The most distinctive residue of this site on the bacterial cupin is a glutamate at the end of a loop, just where the chain enters a strand. Other glutamates flank it, and the starting antibody Fv met it with both chains.

Target: MSQKIQWVRQEDVEKVWLYPDKEYSYRLITEAKNGAPLSFHLTTYLPDLDSLVEGDGLHDTVLFCLSGWARHVDLLEEREWEFRPGQAVYLPKVYKYRRIVGSAGMTVAVACTPSR

Starting Fv: VH: QVQLVESGGGVVRPGRSLRLSCAASGFTFSSYAMNWVRQAPGKGLEWVAYIGTHNTVTYYRDSVKGRFTISRDDSKNTLYLQMNSLRTEDTAVYYCARNLIEKDGNVTTIYGMEVWGLGTTVTVSS VL: DIVMTQSPLSLSVTPGEPASISCRSSQSLVGRYGYIYLDWYLQKPGHSPQLLIYLVSRRASGVPDRFSGSGSGTEYTLKISRVEAEDVGVYYCMQKRRGRSTFGQGTKLEIK

Predicted complex (target, then binder):
Amino acid sequence: MSQKIQWVRQEDVEKVWLYPDKEYSYRLITEAKNGAPLSFHLTTYLPDLDSLVEGDGLHDTVLFCLSGWARHVDLLEEREWEFRPGQAVYLPKVYKYRRIVGSAGMTVAVACTPSR
Amino acid sequence: QVQLVESGGGVVRPGRSLRLSCAASGFTFSSYAMNWVRQAPGKGLEWVAYIGTHNTVTYYRDSVKGRFTISRDDSKNTLYLQMNSLRTEDTAVYYCARNLIEKDGNVTTIYGMEVWGLGTTVTVSS
Amino acid sequence: DIVMTQSPLSLSVTPGEPASISCRSSQSLVGRYGYIYLDWYLQKPGHSPQLLIYLVSRRASGVPDRFSGSGSGTEYTLKISRVEAEDVGVYYCMQKRRGRSTFGQGTKLEIK
Repeated sequence: MSQKIQWVRQEDVEKVWLYPDKEYSYRLITEAKNGAPLSFHLTTYLPDLDSLVEGDGLHDTVLFCLSGWARHVDLLEEREWEFRPGQAVYLPKVYKYRRIVGSAGMTVAVACTPSR
Repeated sequence: QVQLVESGGGVVRPGRSLRLSCAASGFTFSSYAMNWVRQAPGKGLEWVAYIGTHNTVTYYRDSVKGRFTISRDDSKNTLYLQMNSLRTEDTAVYYCARNLIEKDGNVTTIYGMEVWGLGTTVTVSS
Repeated sequence: DIVMTQSPLSLSVTPGEPASISCRSSQSLVGRYGYIYLDWYLQKPGHSPQLLIYLVSRRASGVPDRFSGSGSGTEYTLKISRVEAEDVGVYYCMQKRRGRSTFGQGTKLEIK
């Protein structure tokens, strides 16, 4: 593999709206742009967003909370949790939960493999 | 001692409102999911409403959705059920019930209803 | 919603004899990770309900070991190995999913 060390700044990456009016992302590292075997992006969820979140059966994902917070209600188990700054969550390939974003929104770093 | 005490029941005519309260003591109320369960005279148990550890996580049986509101005030260790547009079929003993839980860090797993109050009677009649 | 159907609805048992109560769900209760949030409750005459069994087979605190639960999929059973006079009351199964709960109709247990 002829991969090189690559530096990416958020200001050099376009904002991408995911599900318009709900969330947006800065896709810092992708397979298409960087040839990387994993992807990394910064995602912001809008305040008070209440949505169903479902795994695709293909990707393992880690989220790290940078700011804001959200409540989560697991739909495959009878569990609830909060996700707050400084915390990480591992999402296996299969999951389903309801995410209820706090009044200040939430921004997370997202790493997933394989790359998107 | 872990204790749940319901109050606010009474006799009302159809179309009126009542608010039930459940005073909790002997445990960290904010850590637990809570329920209202009712039992009509001579009938079985019927789940009414659920509230998670936060006011925004609520579920209702279909027949009360839109008329009843479950809520909690963690600062007062109190669970509420606001019952509007009451009907004769709402006549029952109403129980407050606390779920059994297991905590692992920020995660709360919610099992069955471990602790029950003695109930408060609501009668809706013409 | 999931419908829970109990059988029998009434049971008369000689003290010391076993009893068995069945509960059937309208759809599988088996979760993605194999957990099944299926409970059994007893309501003694004049009392509030009490939890006997949760997660199909786990006894709640203080419940005697003569009570046992089993099952998977859509069929679940509560067994009492030797019925005692204090076991009189109405037994309910209940499933919980996403905070929503559904009780069976109840099984009244009486002593002959």

Every structure and effect on binding here was computed by a predictive model, and none was measured. Numbering runs sequentially along each chain. Each round mutated the parent, meaning the best design up to that point.

## Round 1

Heavy-chain T108R + light-chain R32V + Y35K gave much higher predicted affinity and became the parent. Heavy-chain Arg108 kept the backbone hydrogen bond to target Glu80 and added a salt bridge to Glu82, despite lying near Arg71. Light-chain Val32 still touched target Leu76 but no longer Val94, while light-chain Lys35 only grazed target Glu77, where tyrosine had packed. The salt bridge is a plausible contributor, though the three mutations were not separated.

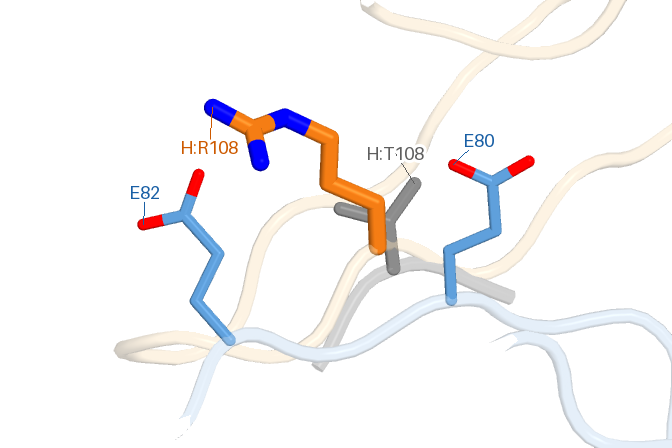
Heavy-chain T108R with target Glu80 and Glu82, showing the old side chain in gray, the new one in orange and target residues in blue. Dashes in these pictures mark polar contacts in a single prediction; a bond that most other predictions lack is treated as absent in the text.

## Round 2

With heavy-chain Y59F + N106Y + light-chain Y37G, predicted affinity was much lower, and the model could not place the Fv reliably. In the parent, heavy-chain Asn106 hydrogen-bonded to target Gln87 and the Glu82 backbone, while light-chain Tyr37 bonded to target Glu77 and lay against Glu78. Either loss seems costlier than changing heavy-chain Tyr59, which hardly reached the target.

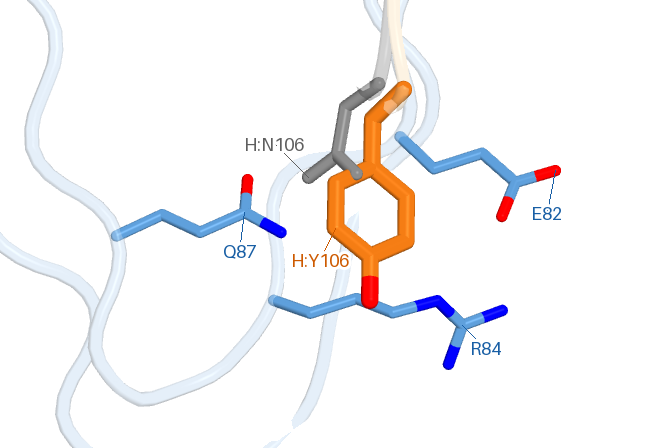
Heavy-chain N106Y with target Glu82, Arg84 and Gln87.

## Round 3

Heavy-chain H54E lowered predicted affinity. Histidine had rested against target Arg71. Glutamate formed a salt bridge with that arginine but also approached target Glu82, and heavy-chain Thr53 and Thr56 stopped packing against target Glu80. Repulsion may have outweighed the new charge pair.

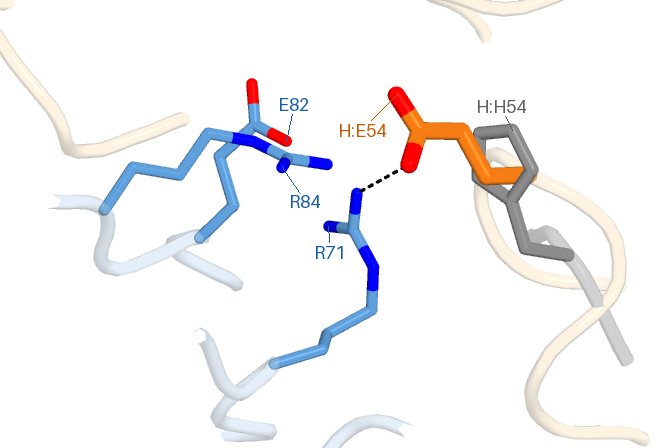
Heavy-chain H54E with target Arg71, Glu82 and Arg84.

## Round 4

Heavy-chain T56S + light-chain Y37R + R98E left predicted affinity much lower, with no dependable bound structure. Heavy-chain Thr56 had contacted target Arg71, Glu80 and Ile100, and light-chain Arg98 had met target Leu75 and Glu78. Putting an acid near that glutamate, or losing the light-chain Tyr37 ring, could be responsible.

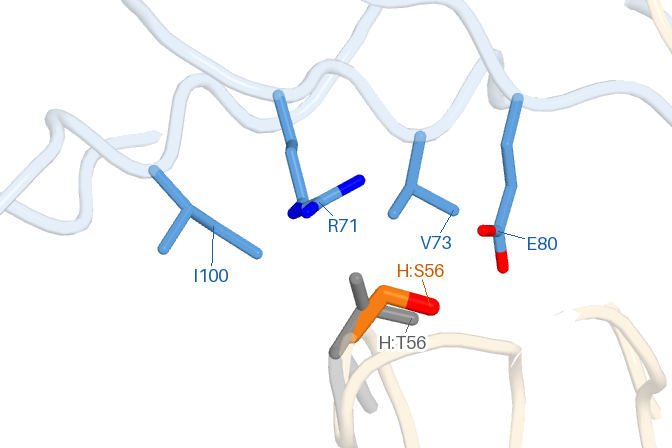
Heavy-chain T56S, overlaid on the parent's pose, with target Arg71, Val73, Glu80 and Ile100.

## Round 5

For heavy-chain T53Y, predicted affinity was far lower. Threonine had hydrogen-bonded to the target Glu80 side chain, whereas tyrosine bonded to its backbone. Heavy-chain His54 also lost its packing against target Arg71, suggesting that the bulky ring disturbed the loop's fit.

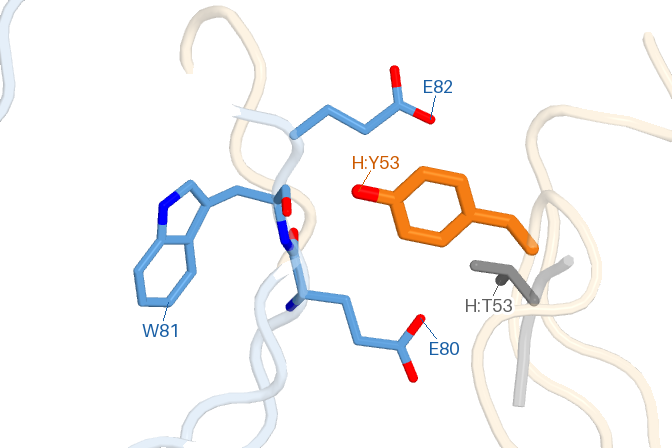
Heavy-chain T53Y with target Glu80, Trp81 and Glu82.

## Round 6

Light-chain G99Y brought higher predicted affinity and was carried forward. Glycine had offered only a backbone hydrogen bond to target Glu78. Tyrosine kept it, packed against target Val73, Asp74 and Glu78, and hydrogen-bonded to the backbones of Asp74, Glu77 and Arg79. A ring with a polar tip apparently suited this turn well enough to offset contacts lost by heavy-chain Thr53 and Thr56.

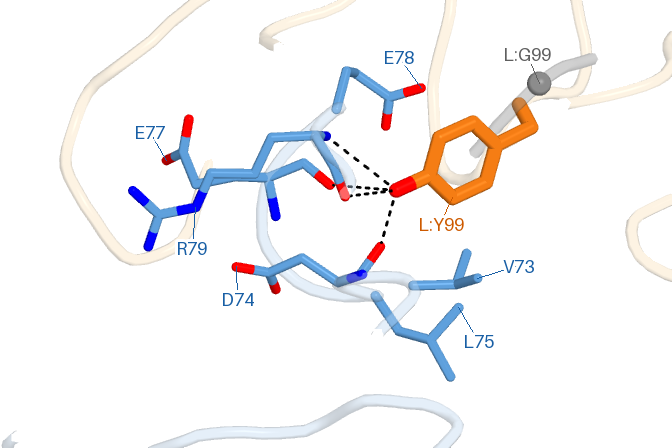
Light-chain G99Y with target Val73, Asp74, Glu77, Glu78 and Arg79.

## Round 7

Heavy-chain Y59R + light-chain Y37M + Y99F had much lower predicted affinity than the new parent. Light-chain Phe99 still packed but lost tyrosine's hydrogen bonds, and light-chain Met37 scarcely reached target Glu77 and Glu78. The bond from heavy-chain Tyr59 to target Arg98 also disappeared. Each mutation removed a bonding hydroxyl, so the cost may have been shared.

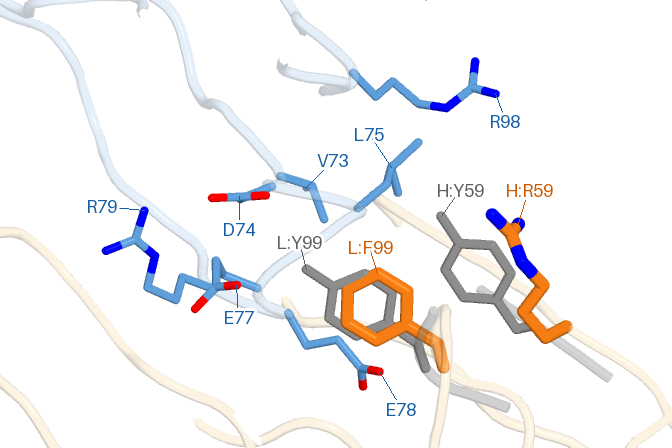
Light-chain Y99F and heavy-chain Y59R with target Val73, Asp74, Leu75, Glu78 and Arg98.

## Round 8

After heavy-chain T53P + R108Y + light-chain Y99G, predicted affinity was far lower. Heavy-chain Pro53 lost the hydrogen bond to target Glu80, although heavy-chain Tyr108 kept its backbone pairing there. Light-chain Gly99 gave up all the ring's contacts with the target loop. All three could have contributed.

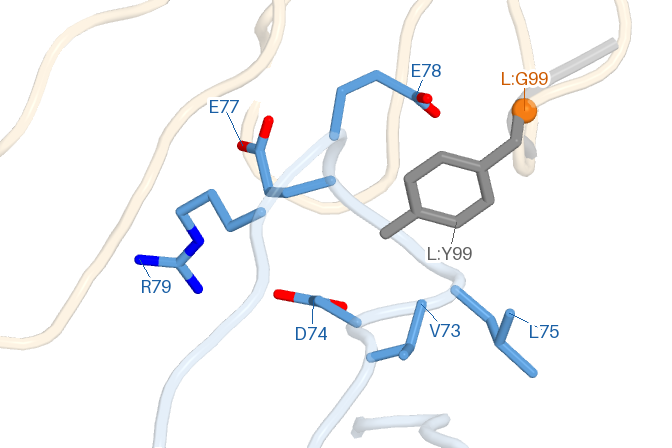
Light-chain Y99G with target Val73, Asp74, Glu77, Glu78 and Arg79.

## Round 9

Heavy-chain R108A gave lower predicted affinity. Both residues paired with the target Glu80 backbone, and this parent's model no longer showed the Glu82 salt bridge, so direct contacts do not explain the drop. Arginine may help through longer-range attraction to the acidic strand. Elsewhere, light-chain Tyr33 lost its bond to target Val94.

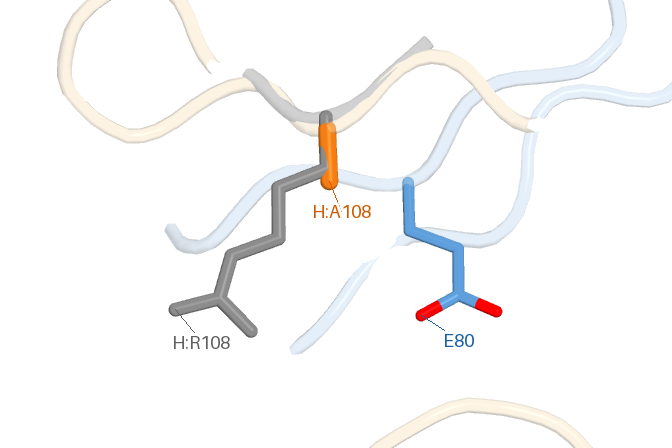
Heavy-chain R108A with target Glu80.

## Round 10

Heavy-chain V107E sent predicted affinity much lower, and no trustworthy complex emerged. Valine had nestled against target Arg79 and Trp81. Although an arginine might seem to invite glutamate, this spot probably needs nonpolar contact, and partly burying a charge is expensive.

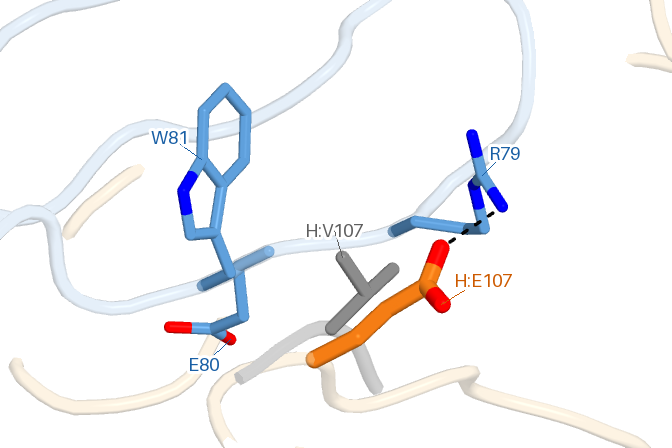
Heavy-chain V107E with target Arg79, Glu80 and Trp81.

## Round 11

Heavy-chain H54E, now on the parent carrying light-chain Tyr99, produced much lower predicted affinity. Packing against target Arg71 again gave way to a salt bridge, with target Glu82 close by. The repeat supports the inference that a neighboring acid can cancel the benefit of a charge pair.

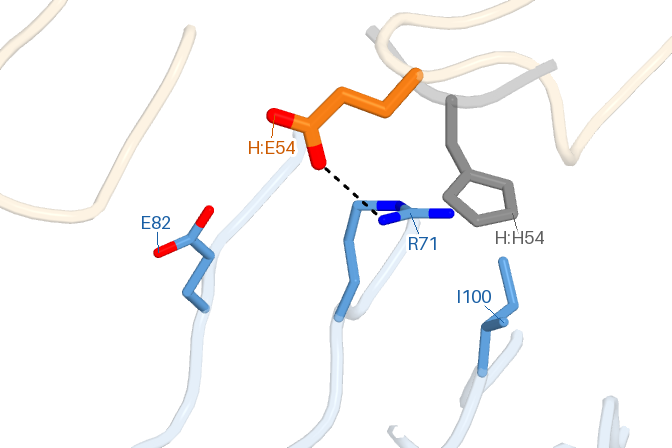
Heavy-chain H54E with target Arg71, Glu82 and Ile100.

## Round 12

With heavy-chain T53S + light-chain R97N + Y99G, predicted affinity was lower. Serine preserved the hydrogen bond to target Glu80, and light-chain position 97 only brushed target Glu78 either way. Losing the tyrosine's contacts is the likeliest cause, given round 6.

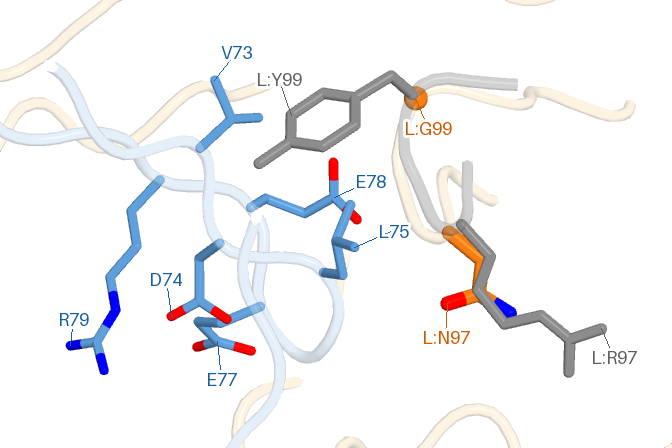
Light-chain Y99G + R97N with target Val73, Asp74, Glu77, Glu78 and Arg79.

## Round 13

Heavy-chain I110N + light-chain Y33I + R97Y made predicted affinity much lower. Heavy-chain Asn110 kept its backbone bond to target Glu78 but lost packing against Arg79 and Glu80. Light-chain Ile33 retained target Glu77 while losing Leu76 and the Val94 bond. Light-chain position 97 stayed peripheral, but neighboring Lys96 lost its salt bridge to target Glu78. These losses probably added up.

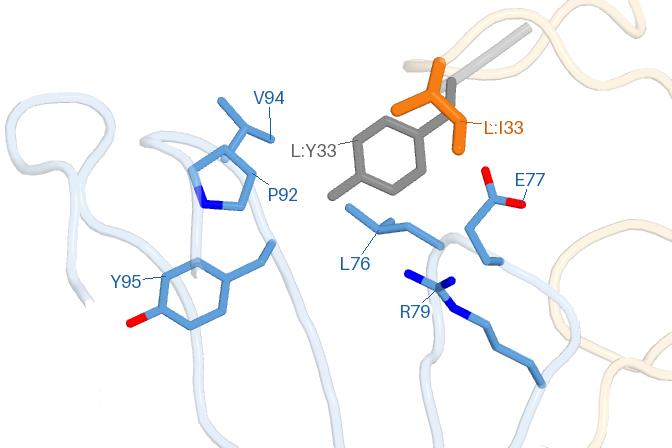
Light-chain Y33I with target Leu76, Glu77 and Val94.

## Round 14

Heavy-chain V107I + I110F + light-chain Y99G left predicted affinity essentially unchanged, and the parent was retained. Heavy-chain Ile107 preserved contact with target Arg79 and Trp81. Heavy-chain Phe110 kept the target Glu78 backbone bond and Glu80 packing, though not Arg79. The larger hydrophobes may have compensated for the missing tyrosine, but the contacts do not clearly show how.

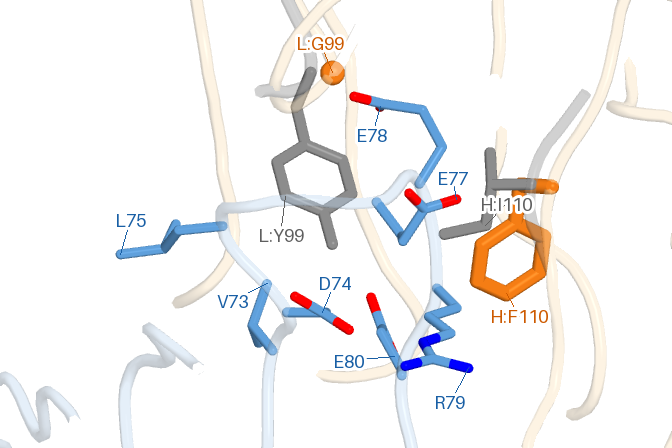
Light-chain Y99G and heavy-chain I110F with target Val73, Asp74, Glu78, Arg79 and Glu80.

## Round 15

For heavy-chain R108Y, predicted affinity was much lower. The backbone bond to target Glu80 survived, so the contacts leave this unexplained. Both alanine and tyrosine removed a positive charge, and the rigid ring may also have been harder to accommodate.

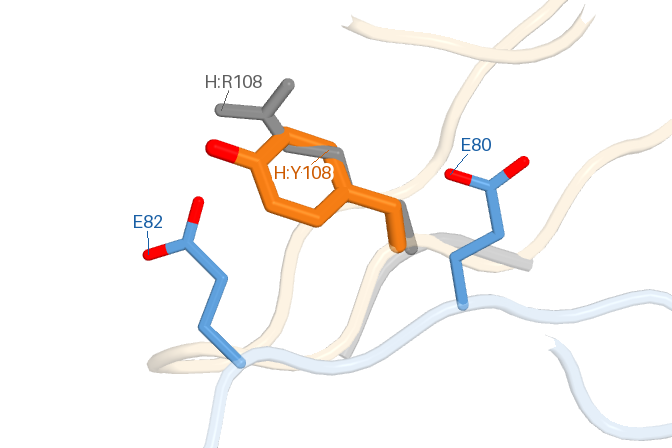
Heavy-chain R108Y with target Glu80 and Glu82.

## What the predictions favor

The best design came from round 6 and carried heavy-chain T108R + light-chain R32V + Y35K + G99Y. Its predicted affinity was much higher than the starting Fv's, and its interface was modelled with moderate confidence.

Final Fv: VH: QVQLVESGGGVVRPGRSLRLSCAASGFTFSSYAMNWVRQAPGKGLEWVAYIGTHNTVTYYRDSVKGRFTISRDDSKNTLYLQMNSLRTEDTAVYYCARNLIEKDGNVRTIYGMEVWGLGTTVTVSS VL: DIVMTQSPLSLSVTPGEPASISCRSSQSLVGVYGKIYLDWYLQKPGHSPQLLIYLVSRRASGVPDRFSGSGSGTEYTLKISRVEAEDVGVYYCMQKRRYRSTFGQGTKLEIK

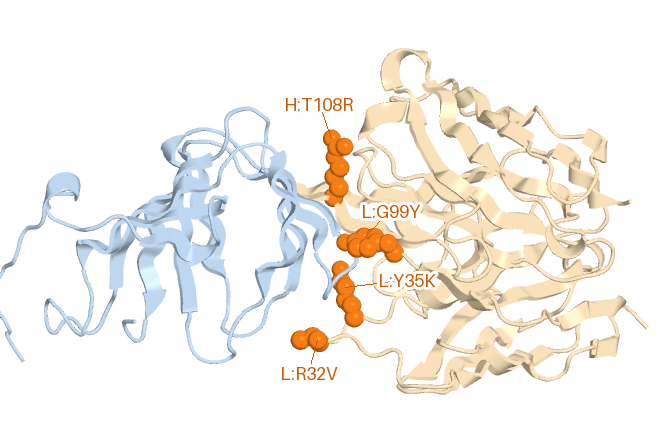
The final complex, with the target in pale blue, the binder in pale orange and side chains changed from the start as orange spheres.

The predictions favor a heavy-chain CDR3 that pairs backbone to backbone with target Glu78 and Glu80, carrying arginine at 108, a hydrophobe at 107 and probably another at 110. In heavy-chain CDR2, they favor a small hydroxyl side chain at 53 and histidine over glutamate at 54.

Around the target loop, light-chain Tyr99 has the clearest support, supplying both packing and hydrogen bonds. Light-chain Tyr33 and Tyr37 and heavy-chain Asn106 look worth keeping, though they were changed only in combinations. The predictions argue against tyrosine at heavy-chain 53 or 108, and against glutamate at heavy-chain 54 or 107, even with a target arginine within reach.